# Shaping a minibinder against a phage-encoded protein from Bacilli

The target was a phage-encoded protein from Bacilli, possibly one domain of a longer chain, and the binder a helical miniprotein of 77 residues.

Target sequence: MTDLKIEEILSNPDTIIELATQLKTERSGRLIAEQQVKELQPKADYYDQILANKGLVTTTSIAKNYGMTANELNKLLHDLGIQYNQSGSWYLYSKYQSNGYTHTIPVPYKHKDGREDIKPQTKWTQKGHIFIYETLKQHDVLPMIEQDQSA

Starting binder sequence: DKKEEALKKLREPFQQFIEEDEEEEYAKMSNEEFVVSVALQYFGDTKSAKEFISDYLDDEEVEIILKLFEKAKKELY

The site on the target spanned a helical region including Thr60, Lys64 and Asn71, strands carrying Trp90, Tyr109, His111, Lys119, Gln121 and Lys123, and loop residues such as Thr58, Ser87 and Lys112. Each variant added one mutation to the working design, the best binder so far, and was compared with it. All structures and outcomes here are model predictions, untested by experiment.

## The Tyr109 strand and the threonine patch

Tyrosine in place of Phe52, in the binder's fourth helix, left computed binding essentially unchanged. The phenylalanine had packed against the target's Tyr109. Tyrosine kept that contact, added His111 and hydrogen-bonded to the backbone of Lys110, but this brought no net benefit, and Phe52 stayed.

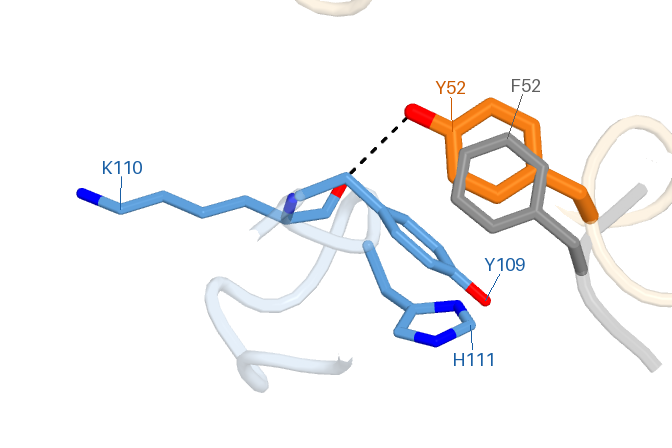
Tyrosine in place of Phe52 near the target's Tyr109, Lys110 and His111, with the old side chain gray, the new one orange and target residues blue. Here and below, any dashes link polar atoms that lie close in one sampled model; some don't hold up in repeat predictions, and the text doesn't count them.

With lysine in place of Glu22, in the second helix, the variant underperformed in silico. Glutamate had rested against the target's Thr58 and Thr60 and hydrogen-bonded to Thr60, whereas the variant could not be placed reliably on the target. Lysine cannot accept a hydrogen bond from a threonine hydroxyl, which may have been the problem. Glu22 was kept.

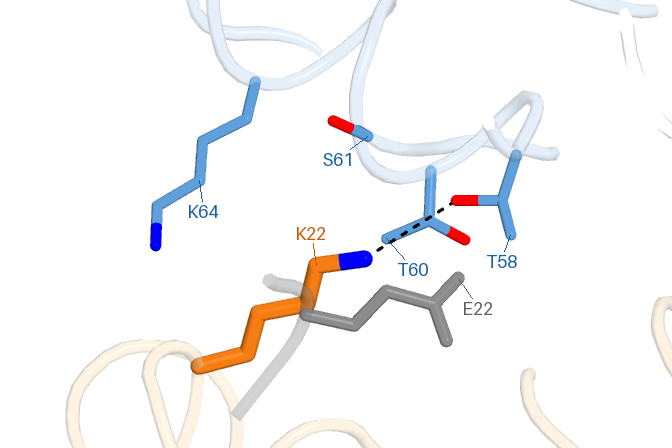
Lysine in place of Glu22, with the target's Thr58, Thr60, Ser61 and Lys64.

Alanine in place of Tyr42, in the third helix, made little difference to the modelled interface. Tyrosine had packed on and hydrogen-bonded to the target's Gln121, with a backbone hydrogen bond to Lys119. Alanine merely packed against Lys119, so the large ring seemed dispensable, although it remained in the working design.

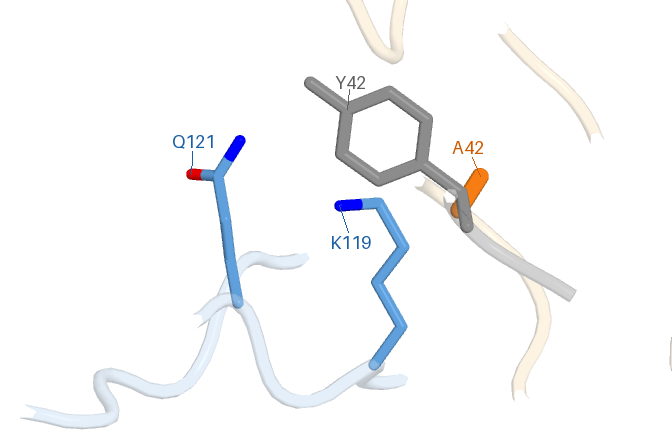
Alanine in place of Tyr42, with the target's Lys119 and Gln121.

Computed binding also held steady with glutamine in place of Glu25, in the second helix. Both side chains only grazed the target around Thr60 and Lys64. Glutamine has glutamate's length without its charge, suggesting that the charge mattered little here. The mutation was not adopted.

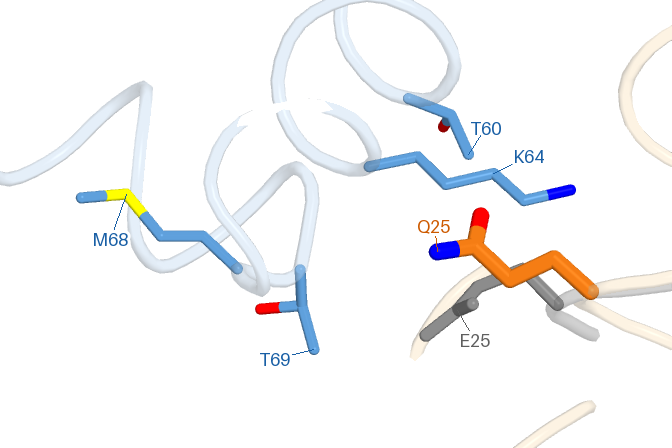
Glutamine in place of Glu25, with the target's Thr60, Lys64, Met68 and Thr69.

When arginine stood in place of Glu22, the modelled interface deteriorated. No dependable binding arrangement emerged to replace glutamate's contacts with the target's Thr58 and Thr60. Like lysine, arginine is long, positive and a hydrogen-bond donor, probably a poor match for a patch with the target's own Lys64 nearby. Glutamate stayed again.

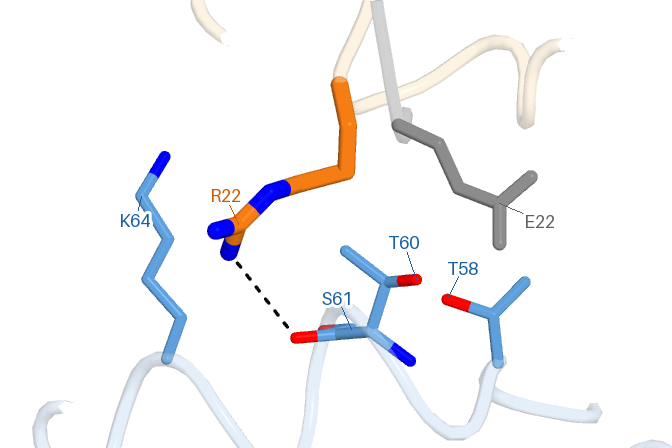
Arginine in place of Glu22, with the target's Thr58, Thr60, Ser61 and Lys64.

Leucine in place of Phe17, in the first helix, sent computed binding down and was discarded. The phenyl ring had lain against the target's Tyr109, while with leucine the binder's position became uncertain. Leucine is also hydrophobic, but its smaller, branched shape presumably could not reproduce the fit of a flat ring.

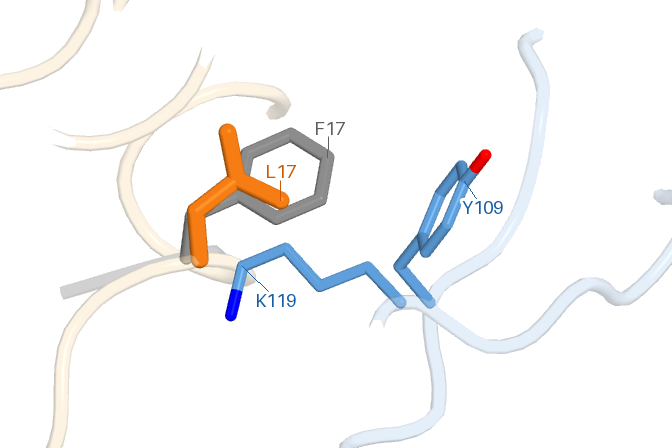
Leucine in place of Phe17, with the target's Tyr109 and Lys119.

## Around Lys123 and the target's loops

The variant with aspartate in place of Glu19, in the loop after the first helix, outperformed the working design in silico. Glutamate had packed against the target's Thr58 and Lys123 and formed a salt bridge with that lysine. Aspartate gave up the packing on Lys123 but kept the salt bridge and the Thr58 contact. Being one carbon shorter, it may have held the same charge pair with less flexibility to lose. Asp19 was carried forward.

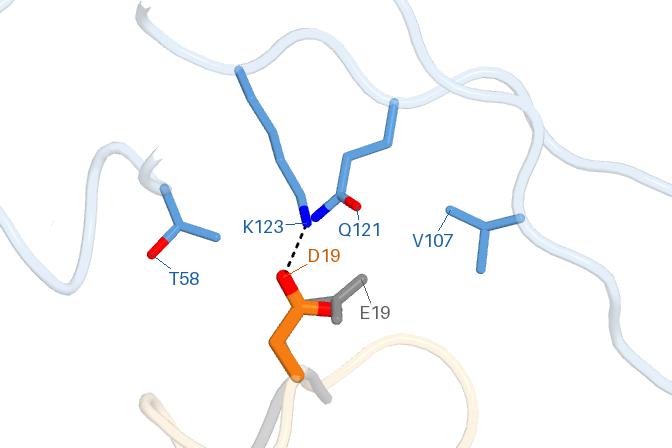
Aspartate in place of Glu19, with the target's Thr58, Val107, Gln121 and Lys123.

Threonine in place of Asp45, in the loop after the third helix, performed on a par with the working design. Either residue just brushed the target's Ser87. Elsewhere, the binder's Asp21 gained a hydrogen bond to the target's Thr58, and the backbones of its Ser37 and Gln41 bonded to Asn71, while its Tyr26 lost a bond to Thr60. The reshuffle brought no advantage, and Asp45 remained.

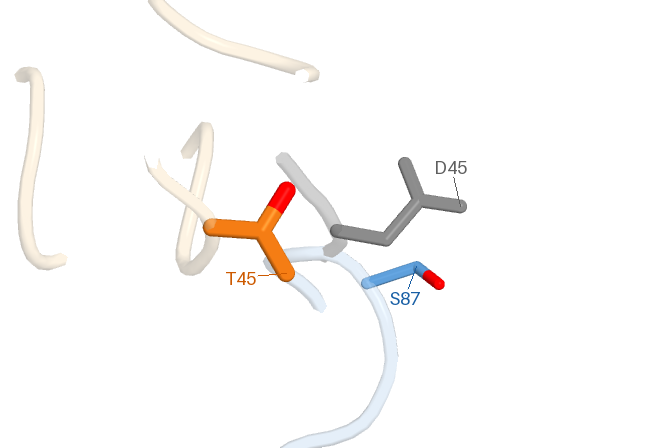
Threonine in place of Asp45, with the target's Ser87.

Lysine in place of Glu22, now tried alongside Asp19, made computed binding fall sharply. In this working design, glutamate hydrogen-bonded to both Thr58 and Thr60 of the target. The rejected lysine variant again had no convincing placement, strengthening the inference that these hydroxyls suited an acceptor.

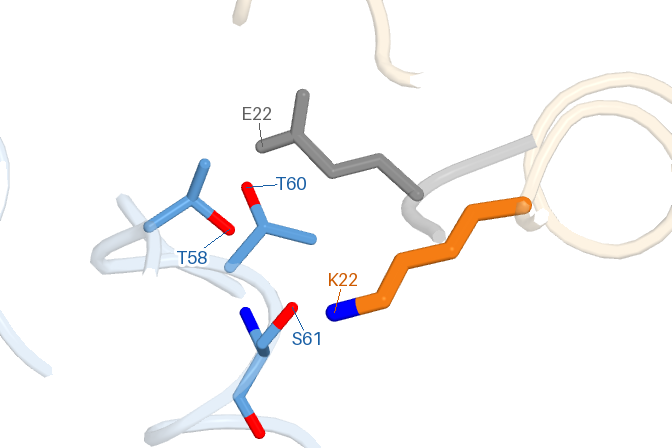
Lysine in place of Glu22, with the variant laid onto the earlier design's pose beside the target's Thr58, Thr60 and Ser61.

With glutamate in place of Tyr56, in the fourth helix, the modelled interface neither improved nor deteriorated appreciably. Tyrosine had packed on the target's Lys112 and hydrogen-bonded to its backbone. Glutamate kept only the packing and formed no salt bridge, while the bond from the binder's Tyr26 to the target's Thr60 also disappeared. Tyr56 stayed, though its ring did not appear essential.

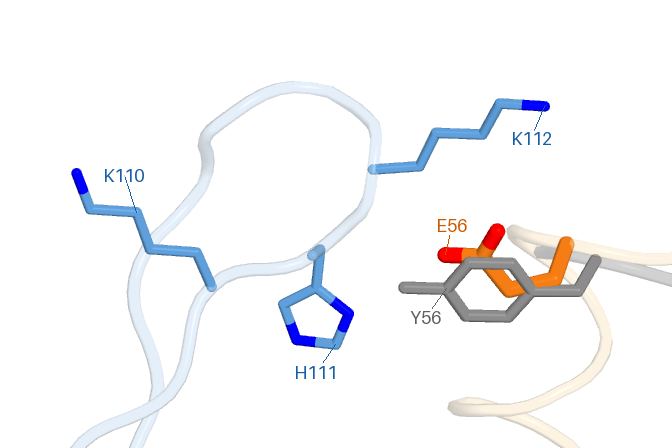
Glutamate in place of Tyr56, with the target's Lys110, His111 and Lys112.

Serine in place of Gln41, in the third helix, underperformed in silico and was dropped. Glutamine had made only glancing contact with the target's Thr59, Thr60 and Ala70, yet the serine variant lacked a trustworthy bound position. Such light contacts did not explain the loss, although serine's shorter reach or weaker preference for helices could have contributed.

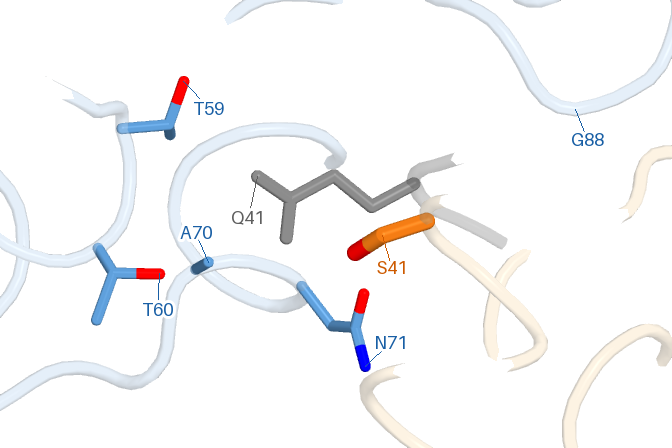
Serine in place of Gln41, with the target's Thr59, Thr60, Ala70, Asn71 and Gly88.

## From His111 across to Thr60

Computed binding went up with glutamate in place of Asp55, in the fourth helix. Aspartate had hydrogen-bonded to the target's His111. Glutamate kept that bond, packed against the histidine and also bonded to the backbone of Lys112, plausibly thanks to its extra length.

Farther away, the binder's Phe17 gained a backbone hydrogen bond to the target's Gln121, and its Asp45 settled against Ser87. The binder's Glu24 lost a salt bridge to Lys64, and its Tyr26 lost the bond to Thr60. Glu55 joined Asp19 in the working design.

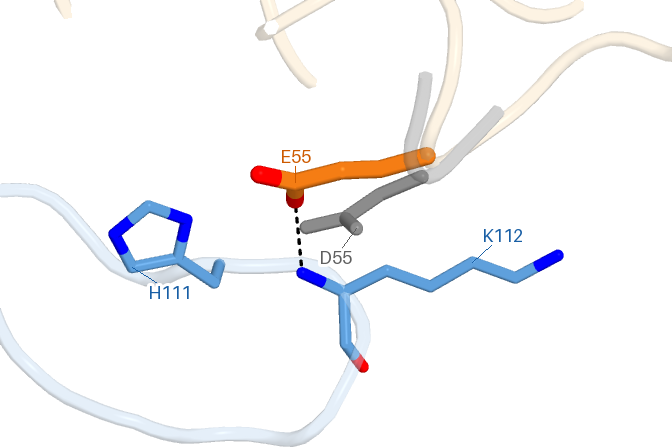
Glutamate in place of Asp55, with the target's His111 and Lys112.

Tyrosine in place of Phe17 caused the modelled interface to deteriorate. Phenylalanine by now packed on the target's Tyr109 and Lys119 and made the backbone bond to Gln121, but tyrosine retained only the Lys119 contact. The binder's Tyr77 also left the target's Trp90, although its Tyr26 regained packing and a hydrogen bond with Thr60. Taken with the leucine result, this suggested a need for an aromatic ring without an added hydroxyl, and Phe17 was retained.

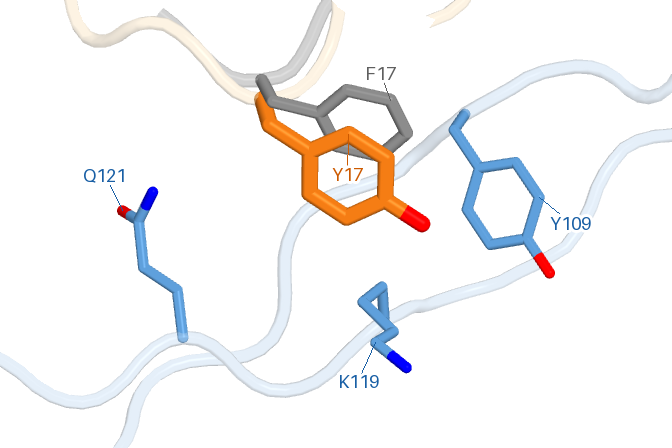
Tyrosine in place of Phe17, with the target's Tyr109, Lys119 and Gln121.

The variant with asparagine in place of Glu25 underperformed by a wide margin in silico. Glutamate had come to pack on the target's Thr60, and with asparagine the complex could not be predicted with confidence. Since glutamine had been tolerated in an earlier design, the shorter side chain or asparagine's poor fit in helices seemed a likelier cause than the lost charge. Glu25 stayed.

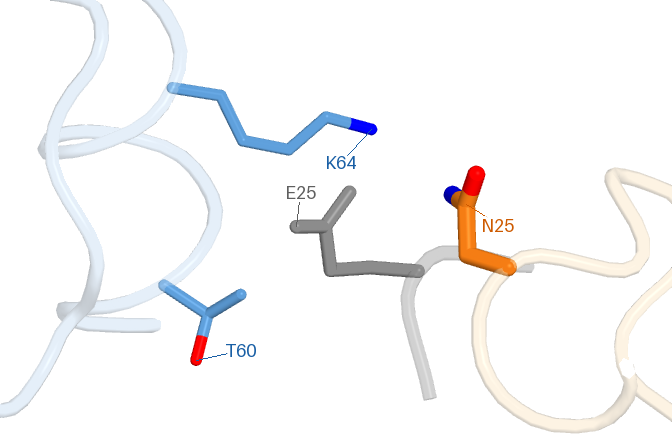
Asparagine in place of Glu25, with the variant laid onto the earlier design's pose beside the target's Thr60 and Lys64.

With aspartate in place of Glu22, the modelled interface improved. Both acids packed against the target's Thr58 and Thr60, but glutamate's hydrogen bond had gone to Thr60 and aspartate's went to Thr58. The binder's Tyr26 now packed on Thr60 and hydrogen-bonded to it. The shorter acid may have left room for that tyrosine while keeping the acceptor that lysine and arginine lacked. Asp22 entered the working design.

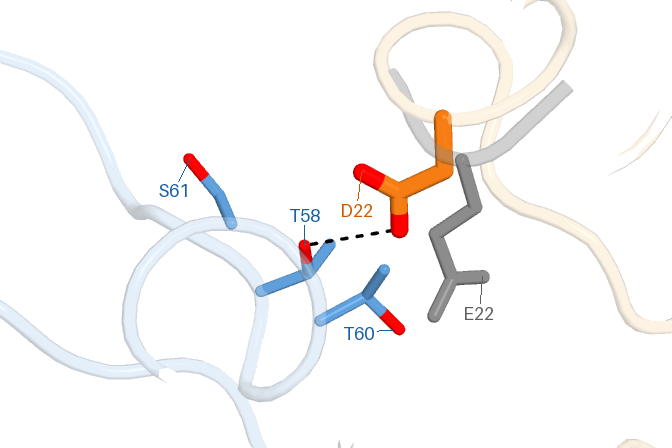
Aspartate in place of Glu22, with the target's Thr58, Thr60 and Ser61.

## The Asn71 helix and the Gly88 loop

Phenylalanine in place of Leu76, in the fifth helix, raised computed binding. Leucine, which began against the target's Trp90, had by this stage moved onto Asn71 and Lys75. Phenylalanine packed on Asn71 and Glu72, while the binder's Leu40 gained contact with Asn71 and its Tyr77 with Gly88. The broader ring probably helped this side of the binder sit more snugly, and Phe76 was adopted.

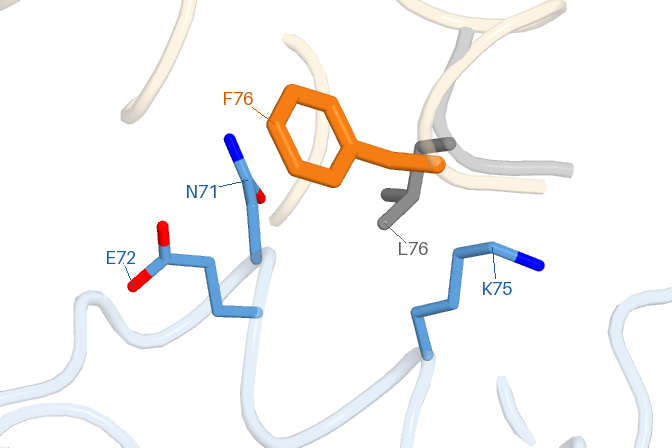
Phenylalanine in place of Leu76, with the old binder laid onto the new pose beside the target's Asn71, Glu72 and Lys75.

Glutamine in place of Gly44, in the loop after the third helix, lowered computed binding. Glycine had only skimmed the target's Ser87 and Gly88. Glutamine packed on Ser89 and formed backbone-to-backbone hydrogen bonds with Gly88 and Ser89, while the binder's Glu25 shifted from Lys64 to Thr60. The added contacts did not account for the decline, but the loop may have needed a backbone shape that glycine adopts more easily. Gly44 was kept.

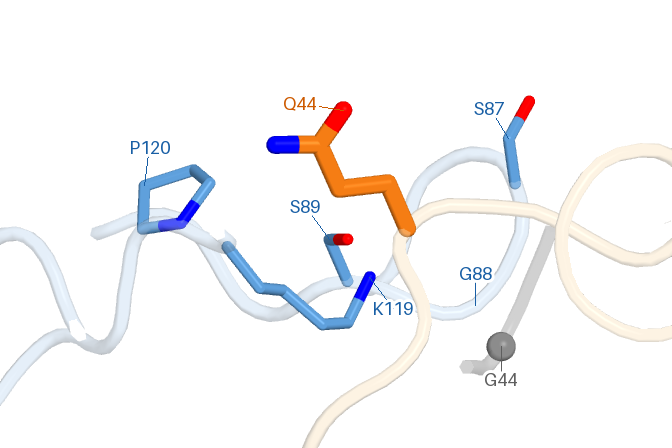
Glutamine in place of Gly44, with the old binder laid onto the new pose beside the target's Ser87, Gly88, Ser89, Lys119 and Pro120.

With valine in place of Thr46, at the start of the fourth helix, the variant underperformed in silico. Neither residue touched the target consistently, though the binder's Gln41 lost its packing on the target's Ala70. The effect was presumably indirect: a threonine hydroxyl can cap the start of a helix, which the similarly shaped valine cannot do. Thr46 remained.

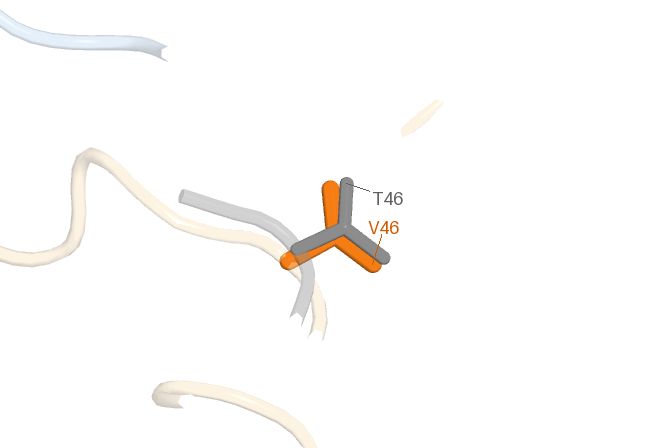
Valine in place of Thr46, with no target residue close enough to be drawn.

## What this target wants from a binder

The best design combined Asp19, Asp22, Glu55 and Phe76. It far outperformed the starting binder in silico, and its interface was predicted with confidence.

Final binder sequence: DKKEEALKKLREPFQQFIDEDDEEEYAKMSNEEFVVSVALQYFGDTKSAKEFISEYLDDEEVEIILKLFEKAKKEFY

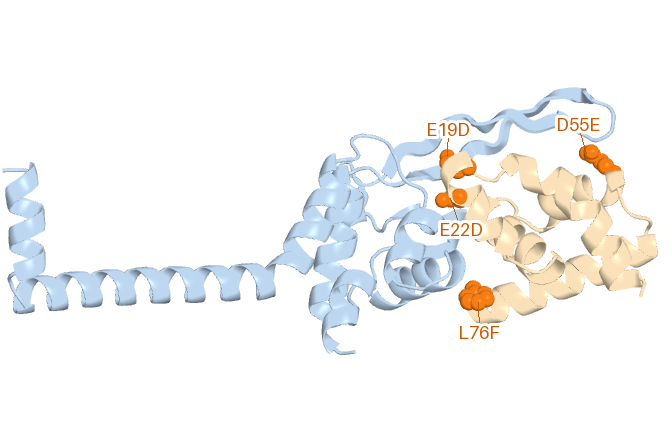
The whole final complex, with the target pale blue, the binder pale orange and the side chains that differ from the start as orange spheres.

The predictions favored acids of the appropriate length: short aspartates at binder position 19, facing the target's Lys123, and position 22, facing Thr58 and Thr60, but the longer glutamate at 55, reaching His111 and the Lys112 backbone. They also favored phenylalanine at 17, against the target's Tyr109 and Lys119, and at 76, against Asn71 and Glu72. The binder's Gln16, Tyr26 and Tyr77 added contacts with the target's Tyr109, Thr60 and Trp90 respectively, but were never varied.

Around this core, the models preferred a long polar side chain at binder positions 25 and 41, glycine at 44 and threonine at 46, while positions 42, 45, 52 and 56 each tolerated the one substitution tried. They argued against a positive charge at 22, leucine or tyrosine at 17, asparagine at 25, serine at 41, glutamine at 44 and valine at 46. Extra hydrogen bonds alone were no guarantee of better predicted binding, whereas every mutation carried forward kept the residue's chemical character and adjusted its size.